# Substitutions in a nanobody against CpsD

Our target is the tyrosine-protein kinase CpsD.

Target sequence: MAKNNKRGTETKPVSLITLIDKSSPISEQYRTIRTNIQFASTVDHEIKTIVVTSSGAGEGKSTTAANLAVVFANAGQRVLLVDADLRKPTVHKTFHLQNNVGFSNLLSTKETMSNVIQASVVPNLSLLTSGPKPPNPSELLSTARMDQLIRELRGAFDLVIFDMPPIVQVTDAQIMASKVDGTMLVVREDVSSKDAVVKAQKLLQMVNANILGAIYHGTKNAVDQGYYYYGS

Starting nanobody, numbered sequentially rather than by an antibody scheme: QVQLQESGGGLVQAGGSLRLSCAASGSSSRINAFGWYRQAPGKLRELVAAIGRNGYTVYADSVKGRFTISRDNAKNTVYLQMNSLKAEDTAVYYCNAQRLVRGVNDNYWGQGTQVTVSS

Predicted structure:
Amino acid sequence: MAKNNKRGTETKPVSLITLIDKSSPISEQYRTIRTNIQFASTVDHEIKTIVVTSSGAGEGKSTTAANLAVVFANAGQRVLLVDADLRKPTVHKTFHLQNNVGFSNLLSTKETMSNVIQASVVPNLSLLTSGPKPPNPSELLSTARMDQLIRELRGAFDLVIFDMPPIVQVTDAQIMASKVDGTMLVVREDVSSKDAVVKAQKLLQMVNANILGAIYHGTKNAVDQGYYYYGS
Amino acid sequence: QVQLQESGGGLVQAGGSLRLSCAASGSSSRINAFGWYRQAPGKLRELVAAIGRNGYTVYADSVKGRFTISRDNAKNTVYLQMNSLKAEDTAVYYCNAQRLVRGVNDNYWGQGTQVTVSS
Repeated sequence: MAKNNKRGTETKPVSLITLIDKSSPISEQYRTIRTNIQFASTVDHEIKTIVVTSSGAGEGKSTTAANLAVVFANAGQRVLLVDADLRKPTVHKTFHLQNNVGFSNLLSTKETMSNVIQASVVPNLSLLTSGPKPPNPSELLSTARMDQLIRELRGAFDLVIFDMPPIVQVTDAQIMASKVDGTMLVVREDVSSKDAVVKAQKLLQMVNANILGAIYHGTKNAVDQGYYYYGS
Repeated sequence: QVQLQESGGGLVQAGGSLRLSCAASGSSSRINAFGWYRQAPGKLRELVAAIGRNGYTVYADSVKGRFTISRDNAKNTVYLQMNSLKAEDTAVYYCNAQRLVRGVNDNYWGQGTQVTVSS
């Protein structure tokens, strides 16, 4: 009995609608978001690294990050999805992968990318799970080693997506937003407070983050997540 | 390089069954994941089913409960058992194999095999 997945506060796998129902209206909206990100990428300012965060918990940032990764991979780009939510990781559960080594080990030990990056069942999509929870996640993200790792990942992949914790709860996403090419803010209509969204925007502006846009998830299961382009 | 050879396609009556096979050759390293994809004329290529080295499977909603993916790691071969076939299942079916090289997916596609479901 090696593992017990019912102990403590557990994260759950997210839905990969873009993989299992490619023709759905929700999947079409992710492809539209992909197109809008591609238009934001210019010759002088290429978008190769993206943070996905939210104003608060339970707003769908991990679902968004995973489905964006799938649609970019389906377009033929070499994509890495990094579970950088070192506090409440989901990627290993979503893709049914081991999490004994991962992103935290690349930052805190001499582990190498080739030993910790894992294949997914999705063509062109590679995964870097969170690894063990470190005692000081935000301090690891602030290091020169994080800066070096971003440069290495940019060399190996066409797109790197960092799944980050909510920006108003911890500084992790703000630190990373200052280092990457673009940031997507996820908002869920029935969960997000207006104050939390305004605070999230201010925290991103304080570090001159390139806010690529906001993604809104509807509450009534009618059709929609919405997308609003938000220029810098 | 990995080469993929699909077999088992053909014409079948609605409600019938077919079994697709895809053998991977030309690699000394293990295949990390196999997948079956399909494309009907005028439509996007879509997932049918995928299977990881650990046996984890994922299915498109449209085929769940009717199709079963399996793999034989000793033969580097993936199978798709297709039961209760419908006209909507008519498409070219493509085998995909993925191998992780230095942290990056190398992926390979077969030439495709036609499946036609007649009413």

Every structure and binding outcome we discuss is a computed prediction, not a measurement.

## The CDR3 and CDR2 loops

We begin with I51V+L100F+R102L+G103R. In the binder's CDR2, I51 grazes target V121. In CDR3, L100 rests against target Q118 and A119, R102 brushes target S114, and the G103 backbone hydrogen-bonds to target S126.

After these substitutions, the binder is predicted to hold on far more loosely than the starting design does. No reliable placement on the target emerges, so we have no new contacts to read and cannot single out a cause. The starting design remains our current lead.

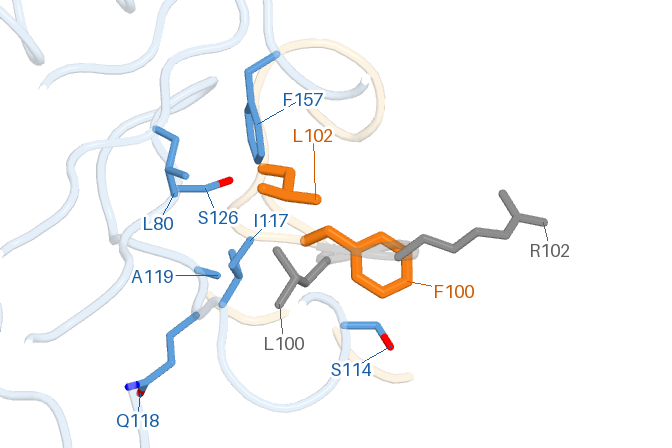
R102L and L100F are laid onto the starting pose near target S114, Q118 and A119, with old side chains in gray, new ones in orange and target residues in blue. The close-ups each come from a single predicted structure, whose polar contacts are dashed; only those that persist from model to model count as bonds in the text.

Now take G52A, in CDR2, where the glycine only just reaches target V121. Relative to the current lead, G52A makes the predicted interaction stronger. The alanine's contact with V121 is still marginal, so the contacts don't explain the gain. Alanine restricts the backbone more than glycine does and may steady the loop. We carry G52A forward.

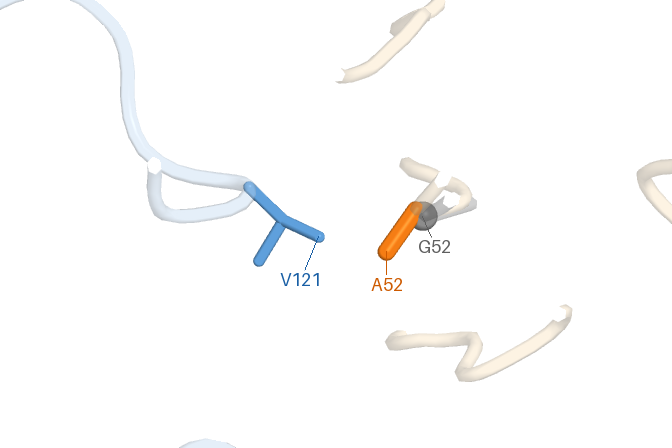
G52A is shown beside target V121.

A little further along CDR2 we have N54P. The asparagine hydrogen-bonds to the backbone of target H96. When N54P is modeled, the complex is destabilized. Proline makes no lasting contact with the target and cannot donate a hydrogen bond. The missing bond is the likely cost, though the rigid ring might also strain the loop. We keep N54.

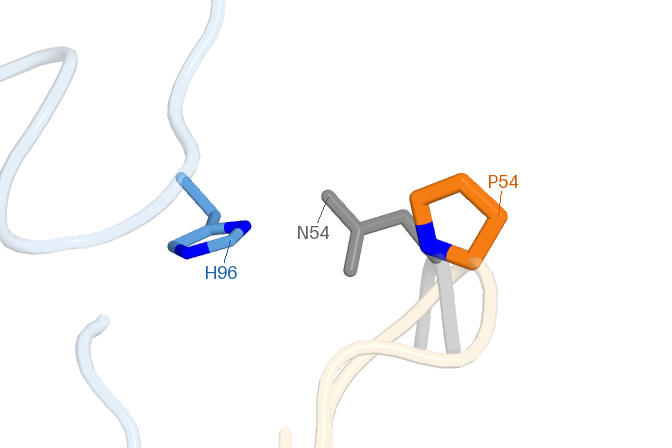
N54P is shown beside target H96.

Y56F+G103S involves both loops. Binder Y56, in CDR2, lies against target F95, H96 and V121. In the current lead, G103 merely skims target S114, I117, S126 and F157.

Here's what the pair does to this binder: it raises predicted affinity. F56 keeps the same partners, suggesting that the tyrosine hydroxyl is dispensable. S103 settles against target I117, and its backbone bonds to target S126. Nearby, binder N105 takes over from binder Q98 in bonding to the backbone of target S120, and both gain packing. Either substitution could be responsible, and both enter the current lead.

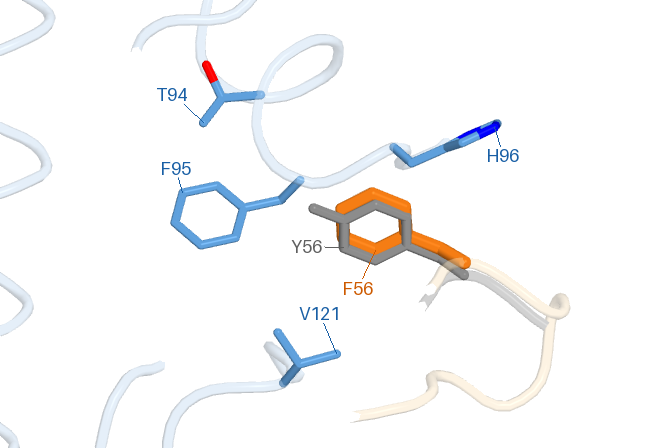
Y56F is shown with target T94, F95, H96 and V121.

## Around target residues A119 to S126

Consider N32Y+F56E+Y59F+L100Y. Binder N32, in CDR1, touches target A119. In CDR2, F56 covers target F95, H96 and V121, while Y59 grazes target I20. In CDR3, L100 meets target Q118 and A119.

This mutant's predicted grip is far looser than before, and its position on the target is too uncertain to assign contacts. Glutamate may be poorly suited to a patch that accommodates a ring, or the tyrosines may crowd target A119, but we cannot separate these effects. The current lead stands.

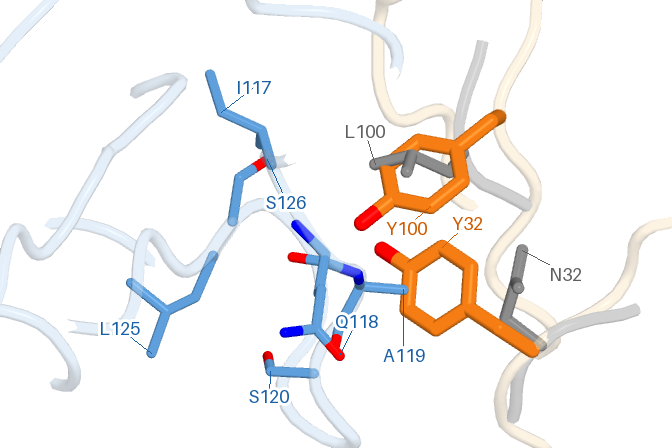
L100Y and N32Y are laid onto the earlier design's pose near target Q118, A119 and S120.

Next is N105S, in CDR3. The asparagine touches target A119, L125 and S126 and hydrogen-bonds to the target backbone at S120, V122 and L125. Its own backbone bonds to S126.

After N105S, the binder is expected to hold on about as tightly as the current lead does. Serine retains the S126 bond and trades the other contacts for packing against target N124 and a bond to that residue's backbone. Meanwhile, binder Q98 picks up the bond to target S120. The network seems to rearrange enough to compensate. We stay with N105.

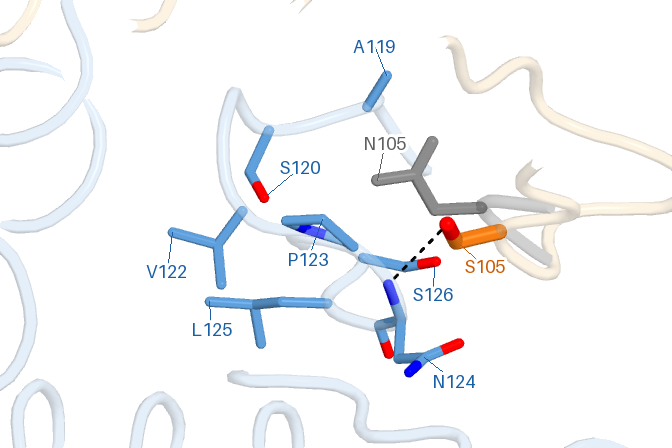
N105S is shown with target A119, S120 and V122 through S126.

## CDR3 and the patch around target I117

What about S103Y? The binder's serine sits against target I117, with its backbone bonded to target S126. Relative to the current lead, S103Y makes the computed interaction neither appreciably stronger nor weaker.

The ring spreads over target M113, I117, A156 and F157, a hydrophobic patch. But the S126 bond disappears, as do the bonds from binder N105 to target S120 and V122. Extra packing plausibly offsets lost hydrogen bonding, and S103 stays.

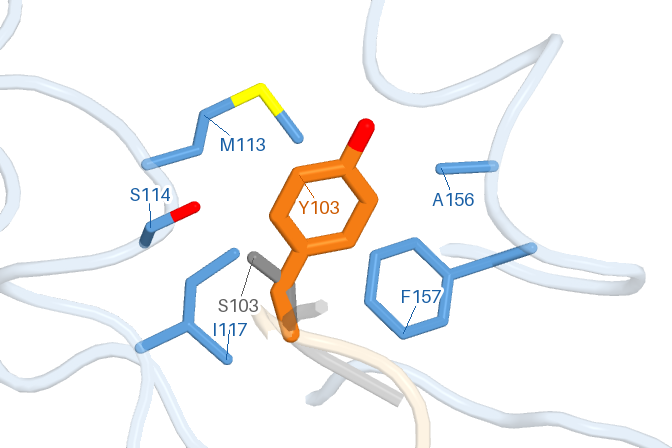
S103Y is shown with target M113, I117, A156 and F157.

S103R replaces that same serine, with its contacts to target I117 and S126. When we model it, the complex is destabilized. Arginine reaches target M113, I117 and A156, but gives up the same hydrogen bonds as tyrosine without packing against F157. It also brings a charge to a nonpolar surface, which probably makes the trade poorer. We keep the serine.

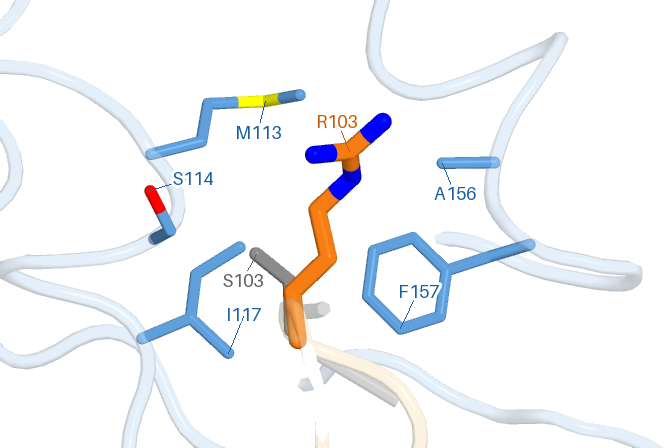
S103R is shown with target M113, I117, A156 and F157.

## The base of CDR3

Let's move to N96H, where the binder's asparagine makes only glancing contact with target P123. Here's what N96H does: it lowers predicted affinity.

Histidine does press against P123, but binder Q98 loses its packing on target P123 and V121, along with its bond to the V121 backbone. The larger residue may displace its neighbor, and contacts gained elsewhere apparently don't repay that. N96 stays.

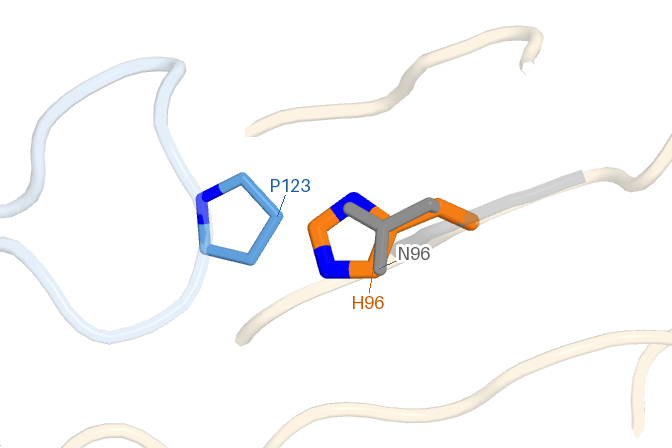
N96H is shown beside target P123.

N96D+L100I changes that asparagine at the edge of target P123, together with the leucine lying on target Q118 and A119. This mutant's modeled grip is far looser than the current lead's.

Both new residues keep their predecessors' contacts, which leaves so large a drop poorly explained. Elsewhere, binder S103 reaches target M113 but loses its bond to S126, and binder N105 comes off target A119. The new charge or the altered branching may shift CDR3. Neither substitution is kept.

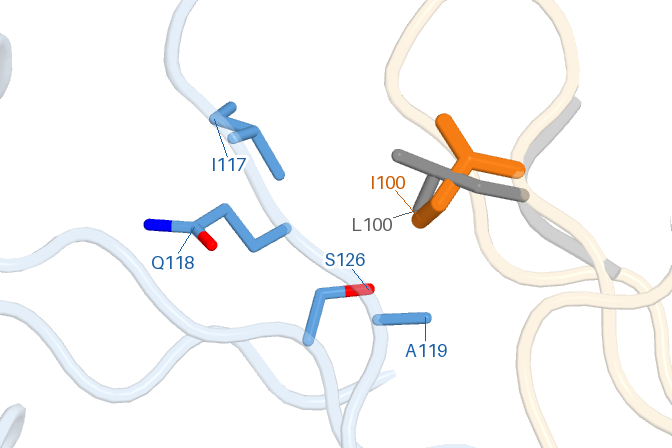
L100I is shown with target I117, Q118, A119 and S126.

N96S+L100T puts small polar residues at those same positions, facing target P123 and target Q118 and A119. After this pair, the binder is predicted to hold on far more loosely than the current lead does.

S96 has no persistent contact, and T100 only brushes target A119. Binder S103 again loses its S126 bond, while V104 leaves target R78 and N105 loses its bond to target S120. Reduced packing may loosen the whole loop, though we can't apportion the effect. The current lead is unchanged.

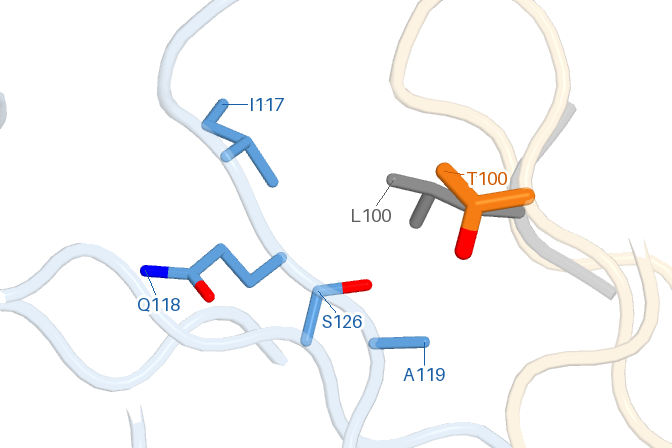
L100T is shown with target I117, Q118, A119 and S126.

## Across the binding loops

Now consider N32H+F56L+L100I+S103Q. Binder N32 touches target A119, and F56 lies on target F95, H96 and V121. L100 meets target Q118 and A119, and S103 engages target I117 and S126.

Relative to the current lead, this combination makes the predicted interaction far weaker. There is no dependable bound structure to explain why. L100I also appears in an earlier mutant that fares badly, but any of these substitutions could contribute. We keep none.

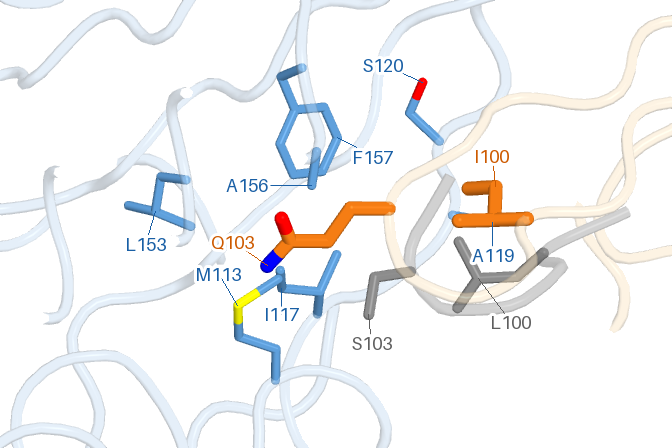
S103Q and L100I are laid onto the earlier design's pose near target M113, I117, A119 and F157.

Our next mutant is F56W+N96V+Q98V+S103L. Binder F56 and S103 have the contacts we just saw, and N96 grazes target P123. Q98, also in CDR3, lies along target V121, V122 and P123, bonding to the backbones of the first two.

When this set is modeled, the complex is stabilized. W56 keeps the same partners, V96 still grazes P123, and V98 packs against P123 without glutamine's hydrogen bonds. L103 covers target M113, S114, I117 and F157 while preserving the backbone bond to S126. Having both broad packing and that bond may help, but leucine is never tested alone. All four substitutions join the current lead.

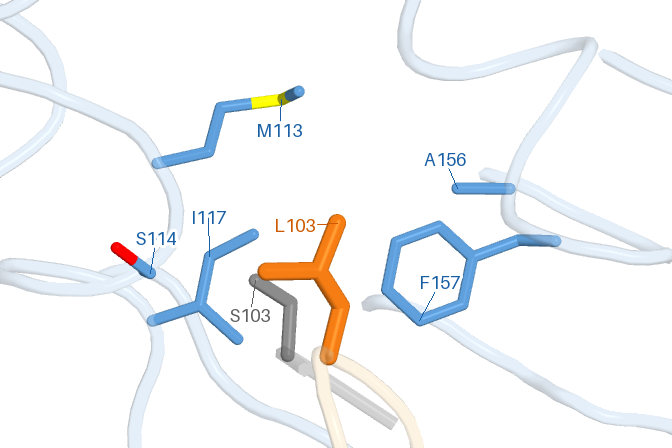
S103L is shown with target M113, S114, I117, A156 and F157.

Then we have A52K+L103F+V104K+N107D. Binder A52 skims target V121, and L103 covers the I117 patch and bonds to target S126. Further along CDR3, V104 leans on target R78, and N107 touches target P123 and bonds to N124.

This mutant's predicted grip is about the same as before. K52 packs against V121 and bonds to the backbones of target F95 and H96, while binder N54 loses its H96 bond. F103 adds target A156 but drops the S126 bond. K104 brings its positive charge close to that of R78, and D107 stays with P123 and N124. Gains and losses may cancel, and the current lead stays.

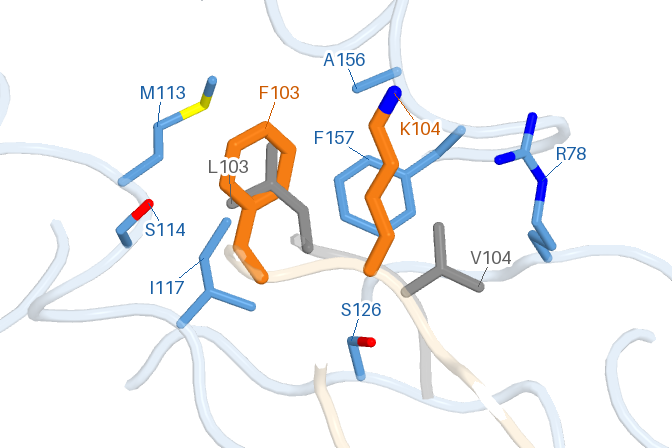
L103F and V104K are shown with target R78, M113, I117, S126, A156 and F157.

## The whole interface

The best design carries G52A+Y56W+N96V+Q98V+G103L relative to the start. It is predicted to bind far better, and its interface is modeled with confidence.

Its sequence: QVQLQESGGGLVQAGGSLRLSCAASGSSSRINAFGWYRQAPGKLRELVAAIARNGWTVYADSVKGRFTISRDNAKNTVYLQMNSLKAEDTAVYYCVAVRLVRLVNDNYWGQGTQVTVSS

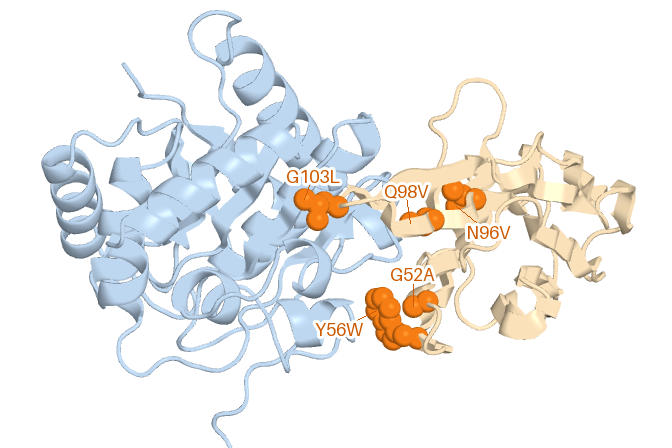
The whole final complex is shown with the target in pale blue, the binder in pale orange and side chains that differ from the start as orange spheres.

So what does CpsD want from a binder? In CDR2, the predictions favor alanine over glycine at 52, asparagine at 54 to bond with the backbone of target H96, and an aromatic ring at 56. The framework contributes through R45, L47 and D61 against target L19 to K22, though these positions go untested.

In CDR3, they favor leucine at 103, covering the hydrophobic patch around target I117 with its backbone still bonded to S126. Valines at 96 and 98 suit target P123, at least in that combination. Position 105 supplies hydrogen bonds to the target backbone, with asparagine and serine doing about equally well.

The predictions argue against proline at 54, histidine at 96 and arginine at 103. They also favor leaving L100 on target Q118 and A119: every mutant that replaces it fares far worse, although each carries other substitutions too.